The target is a DUF3263 domain-containing protein from Rhodococcus sp. 4CII, and the binder is a 125-residue nanobody, numbered sequentially along its chain. Structures and effects on binding all come from a model's assessment of the interface; nothing here is measured.

Target sequence: MDMSRVDGFDSSMLEFARRWLPFGGPRAGDILVEFGMTVTQYELRLLALIDSTDSRTMPEADRAKLRAQLVERDSNRRPHLAQP

Starting nanobody: QVQLVESGGGVVQPGRSLRLSCAASGSDTYIYAMGWYRQAPGKQRELVASIRSIGGRTNYADSVKGRFTISRDNSKNTMYLQMNSLKPEDTAVYYCYALVIKLLGPRDLELADYWGQGTQVTVSS

Modelled complex:
């Protein structure tokens, strides 16, 4: 696994997420065109990134707003616990 | 890799309380959710309680609602299950569980399950 490529890709995702913050986040089509990902894949990856070193270069106000949007979206997702 | 270490099990009388702890350790992974499962002899393992890392949303099995409380201390990376008003039917091995997001590369991730070794809770008069 090439962690350097993961970091570059992750920086692109964080910047994309930041650009969409004023609009309530990107739509599924925007995510697919930009990254080739489903909304679920995108949101799960952002959840993993939000408290990482990469996200800490984001202004704190933007990071807090992104976290709030992710919390809201996660509240509608069923828990995926110990089941396929 | 994530490692889960449970503690706090034991033998208690009905109506008493126990607090289970699960310390999570590991590097460079995101714990999406944690929870407690239990398995009584001859029965299937069942979810007792879960907690989401973001937002702290909890979920409980109907049989424990109002008696058990799950919580998490992110500063210690430790999850707790406060078990009050214990009943004989709560007797089981209790397992700590974590659902982890693993980043495998660009556009590639997986959800991985991690389990503790279990701690025995016995409720008997």
């Amino acid at each position: 696994m090439d962690m350097s490529r993961v970091d570059g890709f992750d920086s692109s995702m964080l910047e994309f997420a930041r650009r969409w913050l004023p609009f309530g986040g990107p739509r599924a089509g925007d995510i697919l065109v930009e990254f080739g990902m489903t909304v679920t894949q995108y949101e799960l990856r952002l959840l993993a990134l939000i408290d990482s070193t990469d996200s800490r270069t984001m202004p704190e106000a933007d990071r807090a707003k992104l976290r709030a949007q992710l919390v809201e979206r996660d509240s509608n997702r069923r828990p995926h616990l110990a089941q396929p | 890799q994530v490692q889960l270490v449970e503690s706090g099990g034991g033998v208690v009388q009905p109506g008493r309380s126990l607090r289970l702890s699960c310390a999570a350790s590991g590097s460079d992974t995101y714990i999406y959710a944690m929870g407690w499962y239990r398995q009584a002899p001859g029965k299937q393992r069942e979810l007792v309680a879960s907690i989401r890392s973001i937002g702290g949303r909890t979920n409980y099995a109907d049989s424990v609602k109002g008696r058990f409380t799950i919580s998490r201390d992110n500063s210690k990376n430790t999850m707790y299950l406060q078990m009050n008003s214990l009943k004989p039917e709560d007797t089981a091995v209790y397992y700590c569980y974590a659902l982890v997001i693993k980043l495998l590369g660009p556009r590639d991730l997986e959800l991985a399950d991690y389990w503790g070794q279990g701690t025995q809770v016995t409720v008997s008069s």

The nanobody sits against a largely helical surface. Its CDR1 and CDR2 loops reach target L47, A48, V71 and D74, with binder Y32 hydrogen-bonding to D74 and R52 forming a salt bridge to it. The long CDR3 covers target L44 and R45 and extends to F9, F35 and M37. Framework residues and the base of CDR3 meet the target's tail at L81 and A82. This design serves as the current lead until a candidate improves on it.

## Candidate 1: three contact sites

What do Y30W, Y97L and L109S do together? Binder Y30 rests on target L47 and A48, Y97 on L81 and A82, and L109 on Q41, L44 and R45. The result is a large predicted loss, with no reliable pose. Smaller side chains at 97 and 109 may give up too much packing, but no single replacement can be blamed.

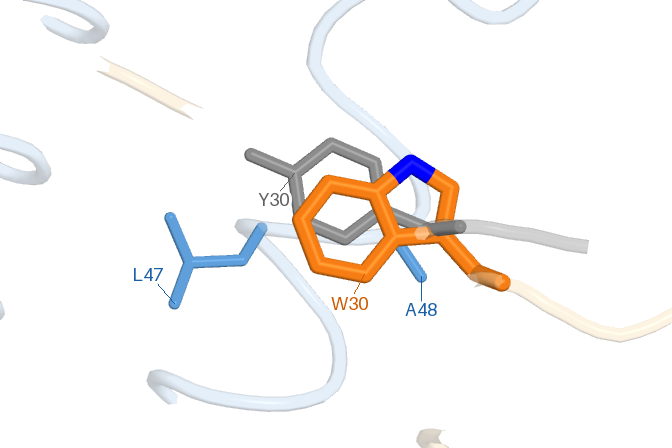
Y30W beside target L47 and A48, with the old side chain gray, the new one orange and target residues blue. Only one of the repeated predictions is pictured each time, with dashes for its possible hydrogen bonds; the description keeps to bonds found in a majority of the models.

## Candidate 2: CDR1 and position 102

How does the starting design respond to Y30K, A33L and K102V? Binder Y30 lies on target L47 and A48, A33 grazes L81, and K102 has no steady partner. Predicted affinity rises, and this becomes the current lead. K30 keeps only the A48 contact, V102 stays free, and L33 packs on target L81 as binder Y97 and L99 lose that packing. Leucine may fill space that alanine leaves empty, though the credit belongs to the set.

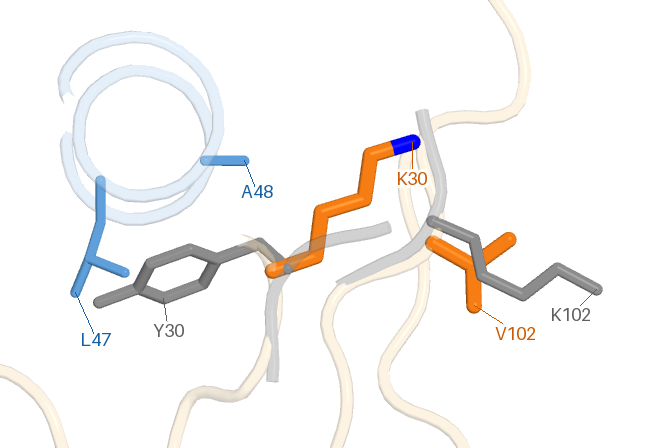
Y30K and K102V, shown with target L47 and A48.

## Candidate 3: moving an arginine

What follows from R52V, G105A and L109R? Binder R52 pairs with target D74, the G105 backbone hydrogen-bonds to R45, and L109 covers L44 and R45. Predicted affinity falls sharply, and the model cannot place the binder with confidence. Valine cannot form the salt bridge, and R109 would bring positive charge near target R45; either could contribute.

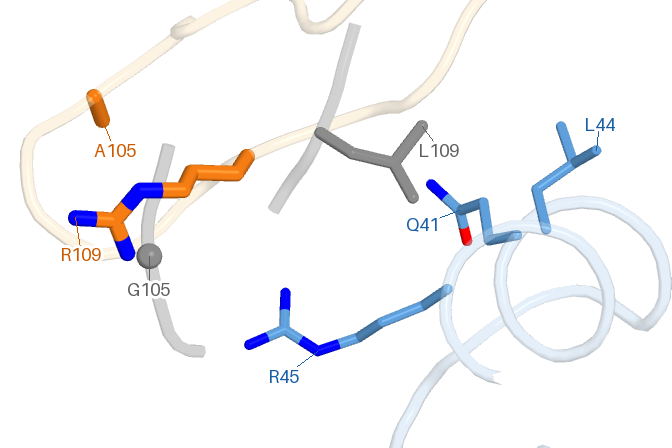
L109R and G105A near target Q41, L44 and R45.

## Candidate 4: lysine at 99

What happens with L99K alone? In the current lead, binder L99 only brushes target P79, H80 and L81. The replacement is expected to enhance affinity and is carried forward. K99 packs on target L81 and hydrogen-bonds to the Q83 backbone. Nearby, binder Y32 gains L81, L33 shifts from L81 to A82, and Y37 picks up P84. Lysine probably suits this tail because it offers both a hydrocarbon stem for packing and an amine for a backbone carbonyl.

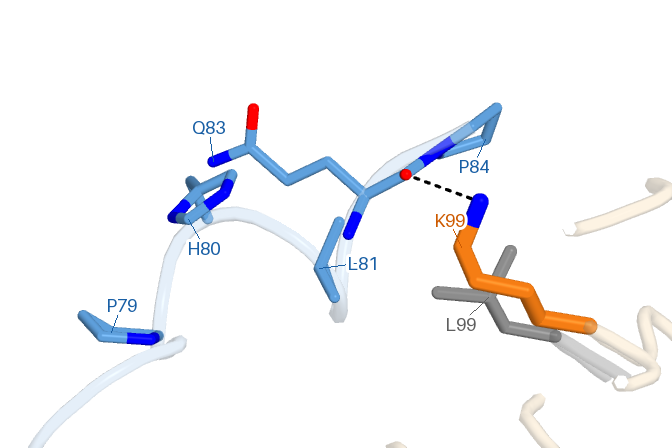
L99K among target P79, H80, L81, Q83 and P84.

## Candidate 5: CDR2 and mid-CDR3

How do R52Q, I101R and L103W fare? Binder R52 holds target D74 and the R78 backbone, I101 packs on L44 and A48, and L103 on R45 and A48. This is a far poorer predicted binder, lacking a dependable pose. Glutamine removes the charge that pairs with D74, while arginine and tryptophan may crowd the helix around A48.

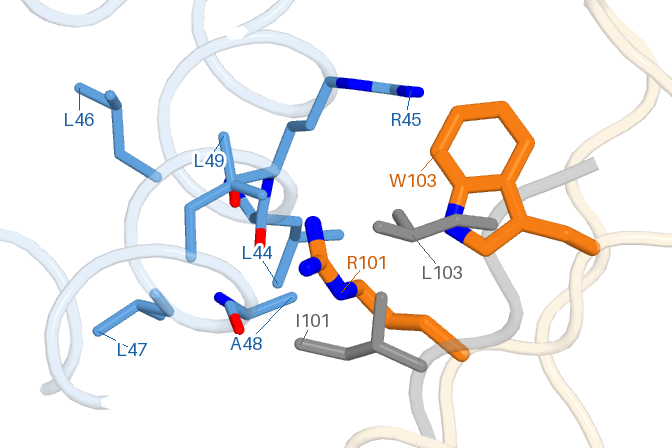
I101R and L103W laid onto the earlier design's pose, with target L44 through L49.

## Candidate 6: two rings and a glycine

What is the effect of Y32F, I54Y and G105D? Binder Y32 hydrogen-bonds to target D74 and touches L44, L47 and L81. I54 sits among L47, R67, L70 and V71, and the G105 backbone bonds to R45. The trio is predicted to weaken binding greatly, and no convincing pose emerges. Possible causes include the missing hydroxyl at 32, a bulky ring at 54 and reduced backbone freedom at 105.

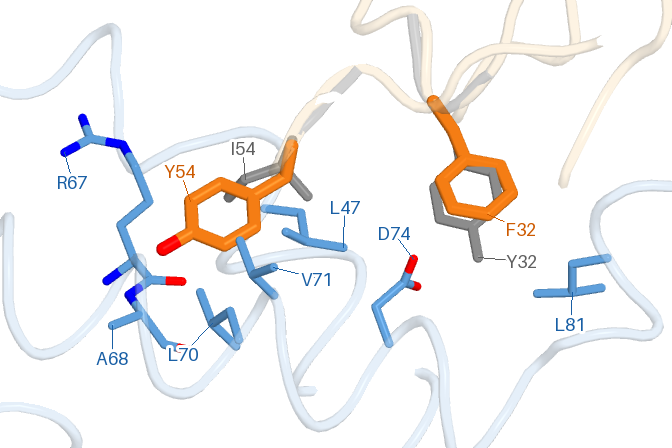
I54Y and Y32F laid onto the earlier design's pose, with target residues including L47, V71 and D74.

## Candidate 7: the edge of CDR1

Does D28G matter? Binder D28 makes only glancing contact with target M3. Predicted affinity is essentially unchanged, so the current lead keeps its aspartate. G28 has no steady partner, suggesting that this peripheral contact contributes little.

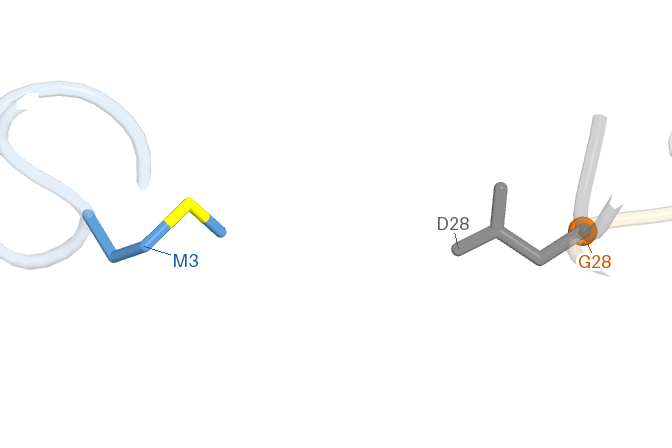
D28G near target M3.

## Candidate 8: positions 32, 108 and 109

What comes of Y32V, D108M and L109R? Binder Y32 spans target L44, L47, D74 and L81, the D108 backbone bonds to R45, and L109 lies over L44 and R45. A large predicted loss follows, with the binder's placement uncertain. Valine lacks tyrosine's reach and hydroxyl, and the other two replacements make the loop more positive beside target R45, which may add to the cost.

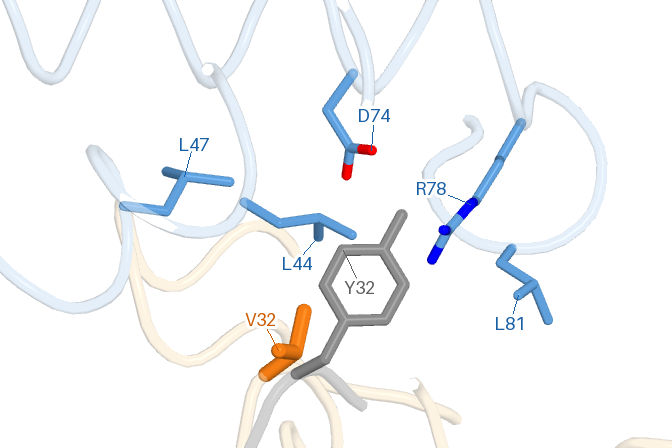
Y32V with target L44, L47, D74, R78 and L81.

## Candidate 9: small changes in each loop

Where do T29S, I54L and A112V take the design? Binder I54 packs on target L47, R67, L70 and V71, while T29 and A112 have no lasting contacts. They bring a predicted gain, and all three join the current lead. L54 trades L70 for I50 and keeps its other partners; S29 and V112 remain out of contact. Leucine's branching may fit this hydrophobic patch better, although indirect effects of the other two cannot be excluded.

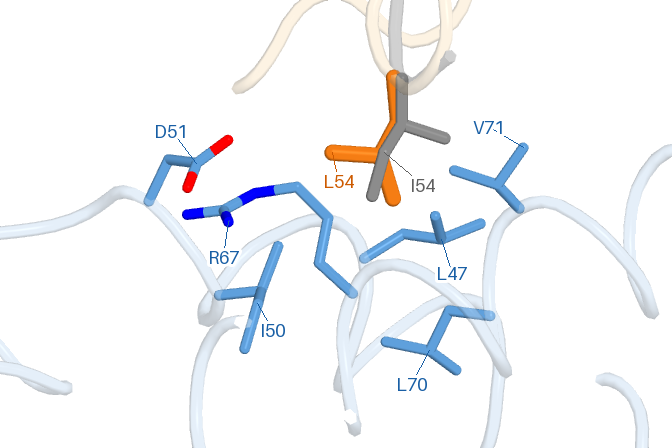
I54L among target L47, I50, D51, R67, L70 and V71.

## Candidate 10: glutamate at 33

What does L33E do by itself? Binder L33 packs against target A82. Predicted affinity falls steeply. E33 only skims target H80, binder Y37 and Y97 shift from P84 to A82, and Y32 loses L81. A carboxylate appears to be a poor substitute for leucine against this nonpolar stretch of the tail.

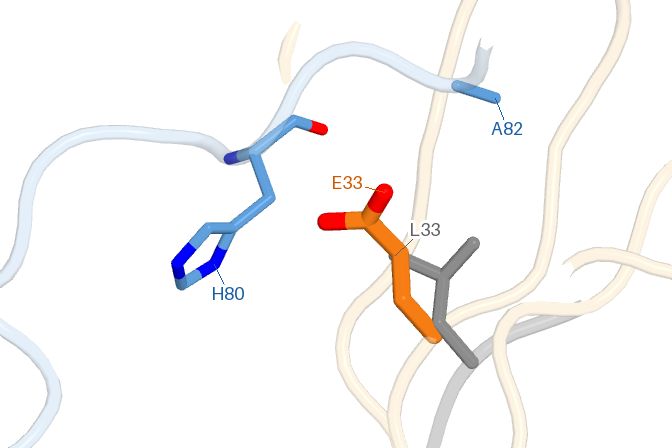
L33E beside target H80 and A82.

## Candidate 11: positions 30, 108 and 109

How do K30Y, D108E and L109I compare with the current lead? Binder K30 touches target A48, the D108 backbone bonds to R45, and L109 packs on L44 and R45. The combination is expected to reduce affinity. Y30 still meets A48, but E108 hardly reaches R45, and I109 exchanges L44 for Q41. Even these conservative CDR3 replacements may loosen the loop's fit, though the return to tyrosine could also count.

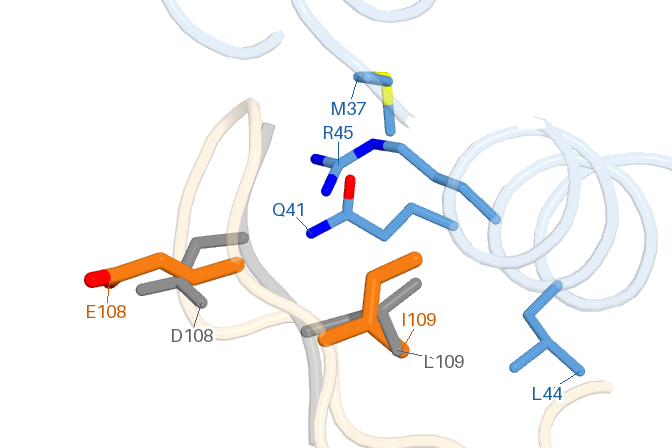
L109I and D108E with target M37, Q41, L44 and R45.

## Candidate 12: small polar side chains

What happens under Y97S, L103S and L109D? Binder Y97 rests on target P84, L103 on R45 and A48, and L109 on L44 and R45. Binding is predicted to weaken drastically, leaving no trustworthy pose. Aspartate could in principle pair with R45, but that apparently does not offset removing three packing side chains.

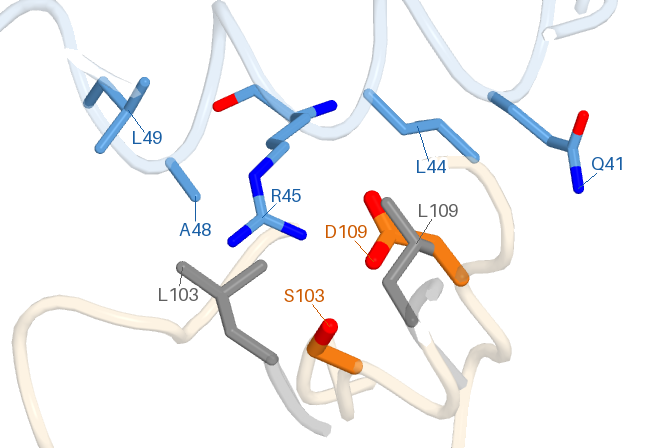
L109D and L103S laid onto the earlier design's pose, with target Q41, L44, R45, A48 and L49.

## Candidate 13: CDR2 and position 109

How does the design take R52Y, L54I and L109G? Binder R52 forms the salt bridge to target D74, L54 touches L47, I50, R67 and V71, and L109 covers L44 and R45. It becomes a much poorer predicted binder, with no settled pose. Earlier leads carry isoleucine at 54, so the lost salt bridge and the missing side chain at 109 are the likelier causes.

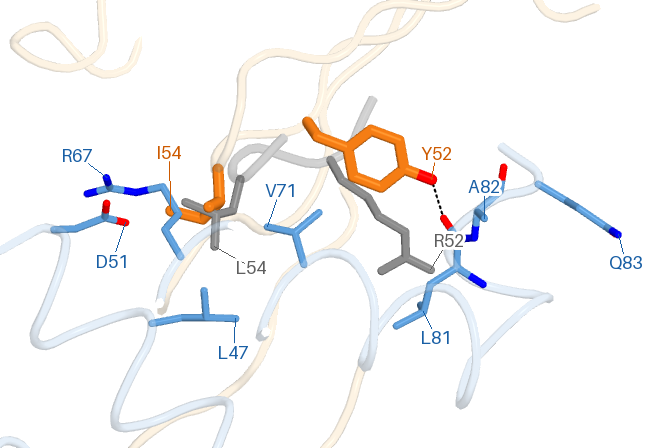
L54I and R52Y with target residues including L47, R67, V71 and L81.

## Candidate 14: within CDR2

What results from R52I, L54P and G55Y? Binder R52 engages target D74 and the R78 backbone, L54 lies among L47, I50, R67 and V71, and G55 grazes V71. The predicted loss is large. I52 has no steady contact and P54 retains only L47, while Y55 packs on V71 and hydrogen-bonds to D74. Those new contacts seem insufficient to replace the salt bridge and leucine's packing.

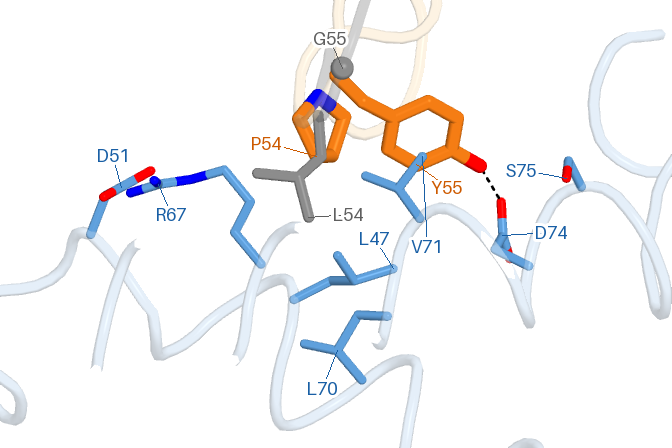
L54P and G55Y with target residues including L47, V71 and D74.

## Candidate 15: tyrosine at 111

What difference does L111Y make? Binder L111 bridges target L44 and L81. Predicted affinity drops a long way. Y111 touches the same two leucines, and binder R52 and P106 even gain hydrogen bonds, so the contacts do not explain the result.

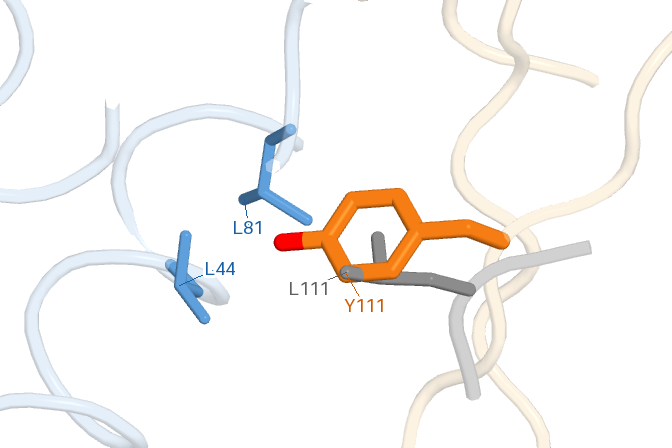
L111Y with target L44 and L81.

## Candidate 16: across CDR1 and CDR2

How do K30S, L33D and L54F play out? Binder K30 meets target A48, L33 meets A82, and L54 contacts L47, I50, R67 and V71. Together they are predicted to weaken binding. S30 adds a hydrogen bond to the A48 backbone, but D33 barely reaches H80 and F54 keeps only L47. Binder Y32 also loses L47 and L81. Reduced packing probably outweighs the added hydrogen bonding, with D33 behaving much like E33.

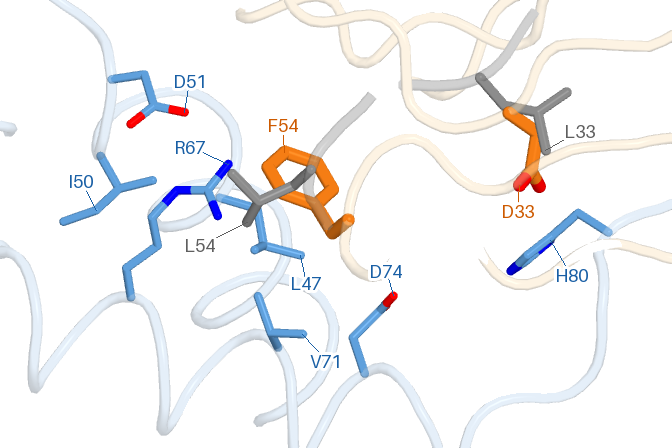
L54F and L33D with target residues including L47, I50, V71 and H80.

## Candidate 17: close chemical relatives

What is the outcome of Y97F, D108N and L109V? Binder Y97 packs on target P84, the D108 backbone bonds to R45, and L109 touches L44 and R45. They are expected to reduce affinity substantially. F97 and V109 keep those partners, but N108 only brushes R45, and binder D113 leaves P84. Binder K30 gains a salt bridge to target D51. A weaker hold on R45 may contribute, though the contacts explain the size of the loss poorly.

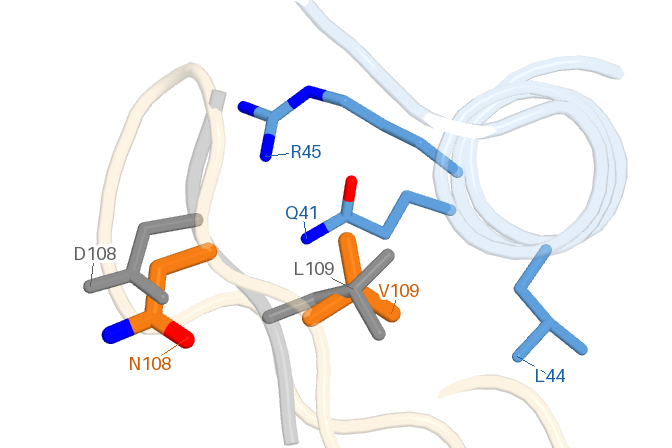
L109V and D108N with target Q41, L44 and R45.

## Candidate 18: serine at 97

What does Y97S do on its own? Binder Y97 lies against target P84. The replacement causes a large predicted loss. S97 scarcely touches target L81, and binder Y32, L33 and Y37 lose L81, A82 and P84 respectively, although K30 gains contacts with L47 and D51. The tyrosine ring likely supports the tail's position against several binder residues at once.

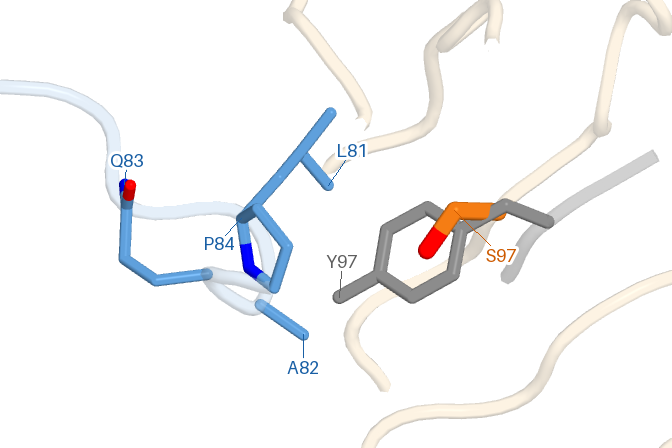
Y97S with target L81, A82, Q83 and P84.

## What the target wants

The best design is candidate 9, which carries T29S, Y30K, A33L, I54L, L99K, K102V and A112V. It is a far better predicted binder than the start, with moderate confidence in the modelled interface.

Final nanobody: QVQLVESGGGVVQPGRSLRLSCAASGSDSKIYLMGWYRQAPGKQRELVASIRSLGGRTNYADSVKGRFTISRDNSKNTMYLQMNSLKPEDTAVYYCYAKVIVLLGPRDLELVDYWGQGTQVTVSS

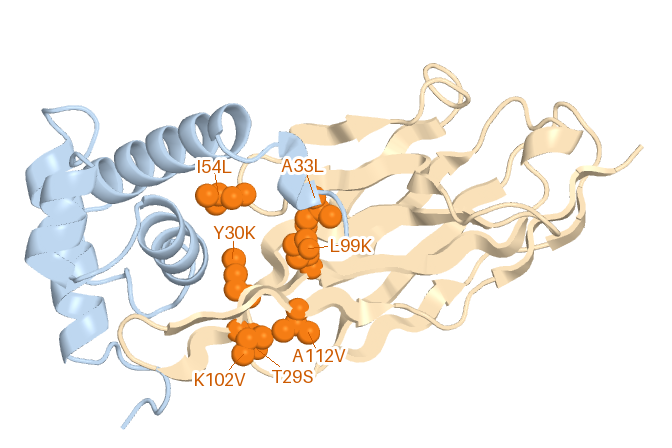
The final complex, with the target pale blue, the binder pale orange and side chains that differ from the start as orange spheres.

The clearest evidence comes from single replacements around the target's tail, L81 to P84. There the predictions favor binder K99, which both packs and hydrogen-bonds, along with nonpolar L33, the ring of Y97 and leucine at 111. They disfavor glutamate at 33, serine at 97 and tyrosine at 111.

Along the helices, the predictions favor aliphatic side chains: binder L54 against target L47, I50 and V71, and I101, L103 and L109 over L44, R45 and A48. They also favor keeping binder R52 and Y32 as polar partners for target D74, and G105 and D108 for their backbone bonds to R45. This evidence is less direct, because these positions change only in combinations. Binder P106 and R107 cover the patch around target F9 but are untested, while position 28 appears to matter little.

Overall, the predictions favor close nonpolar packing secured by a few well-placed polar bonds. They argue against removing the salt bridge to target D74, putting a ring at binder position 54, or shrinking or charging binder L109.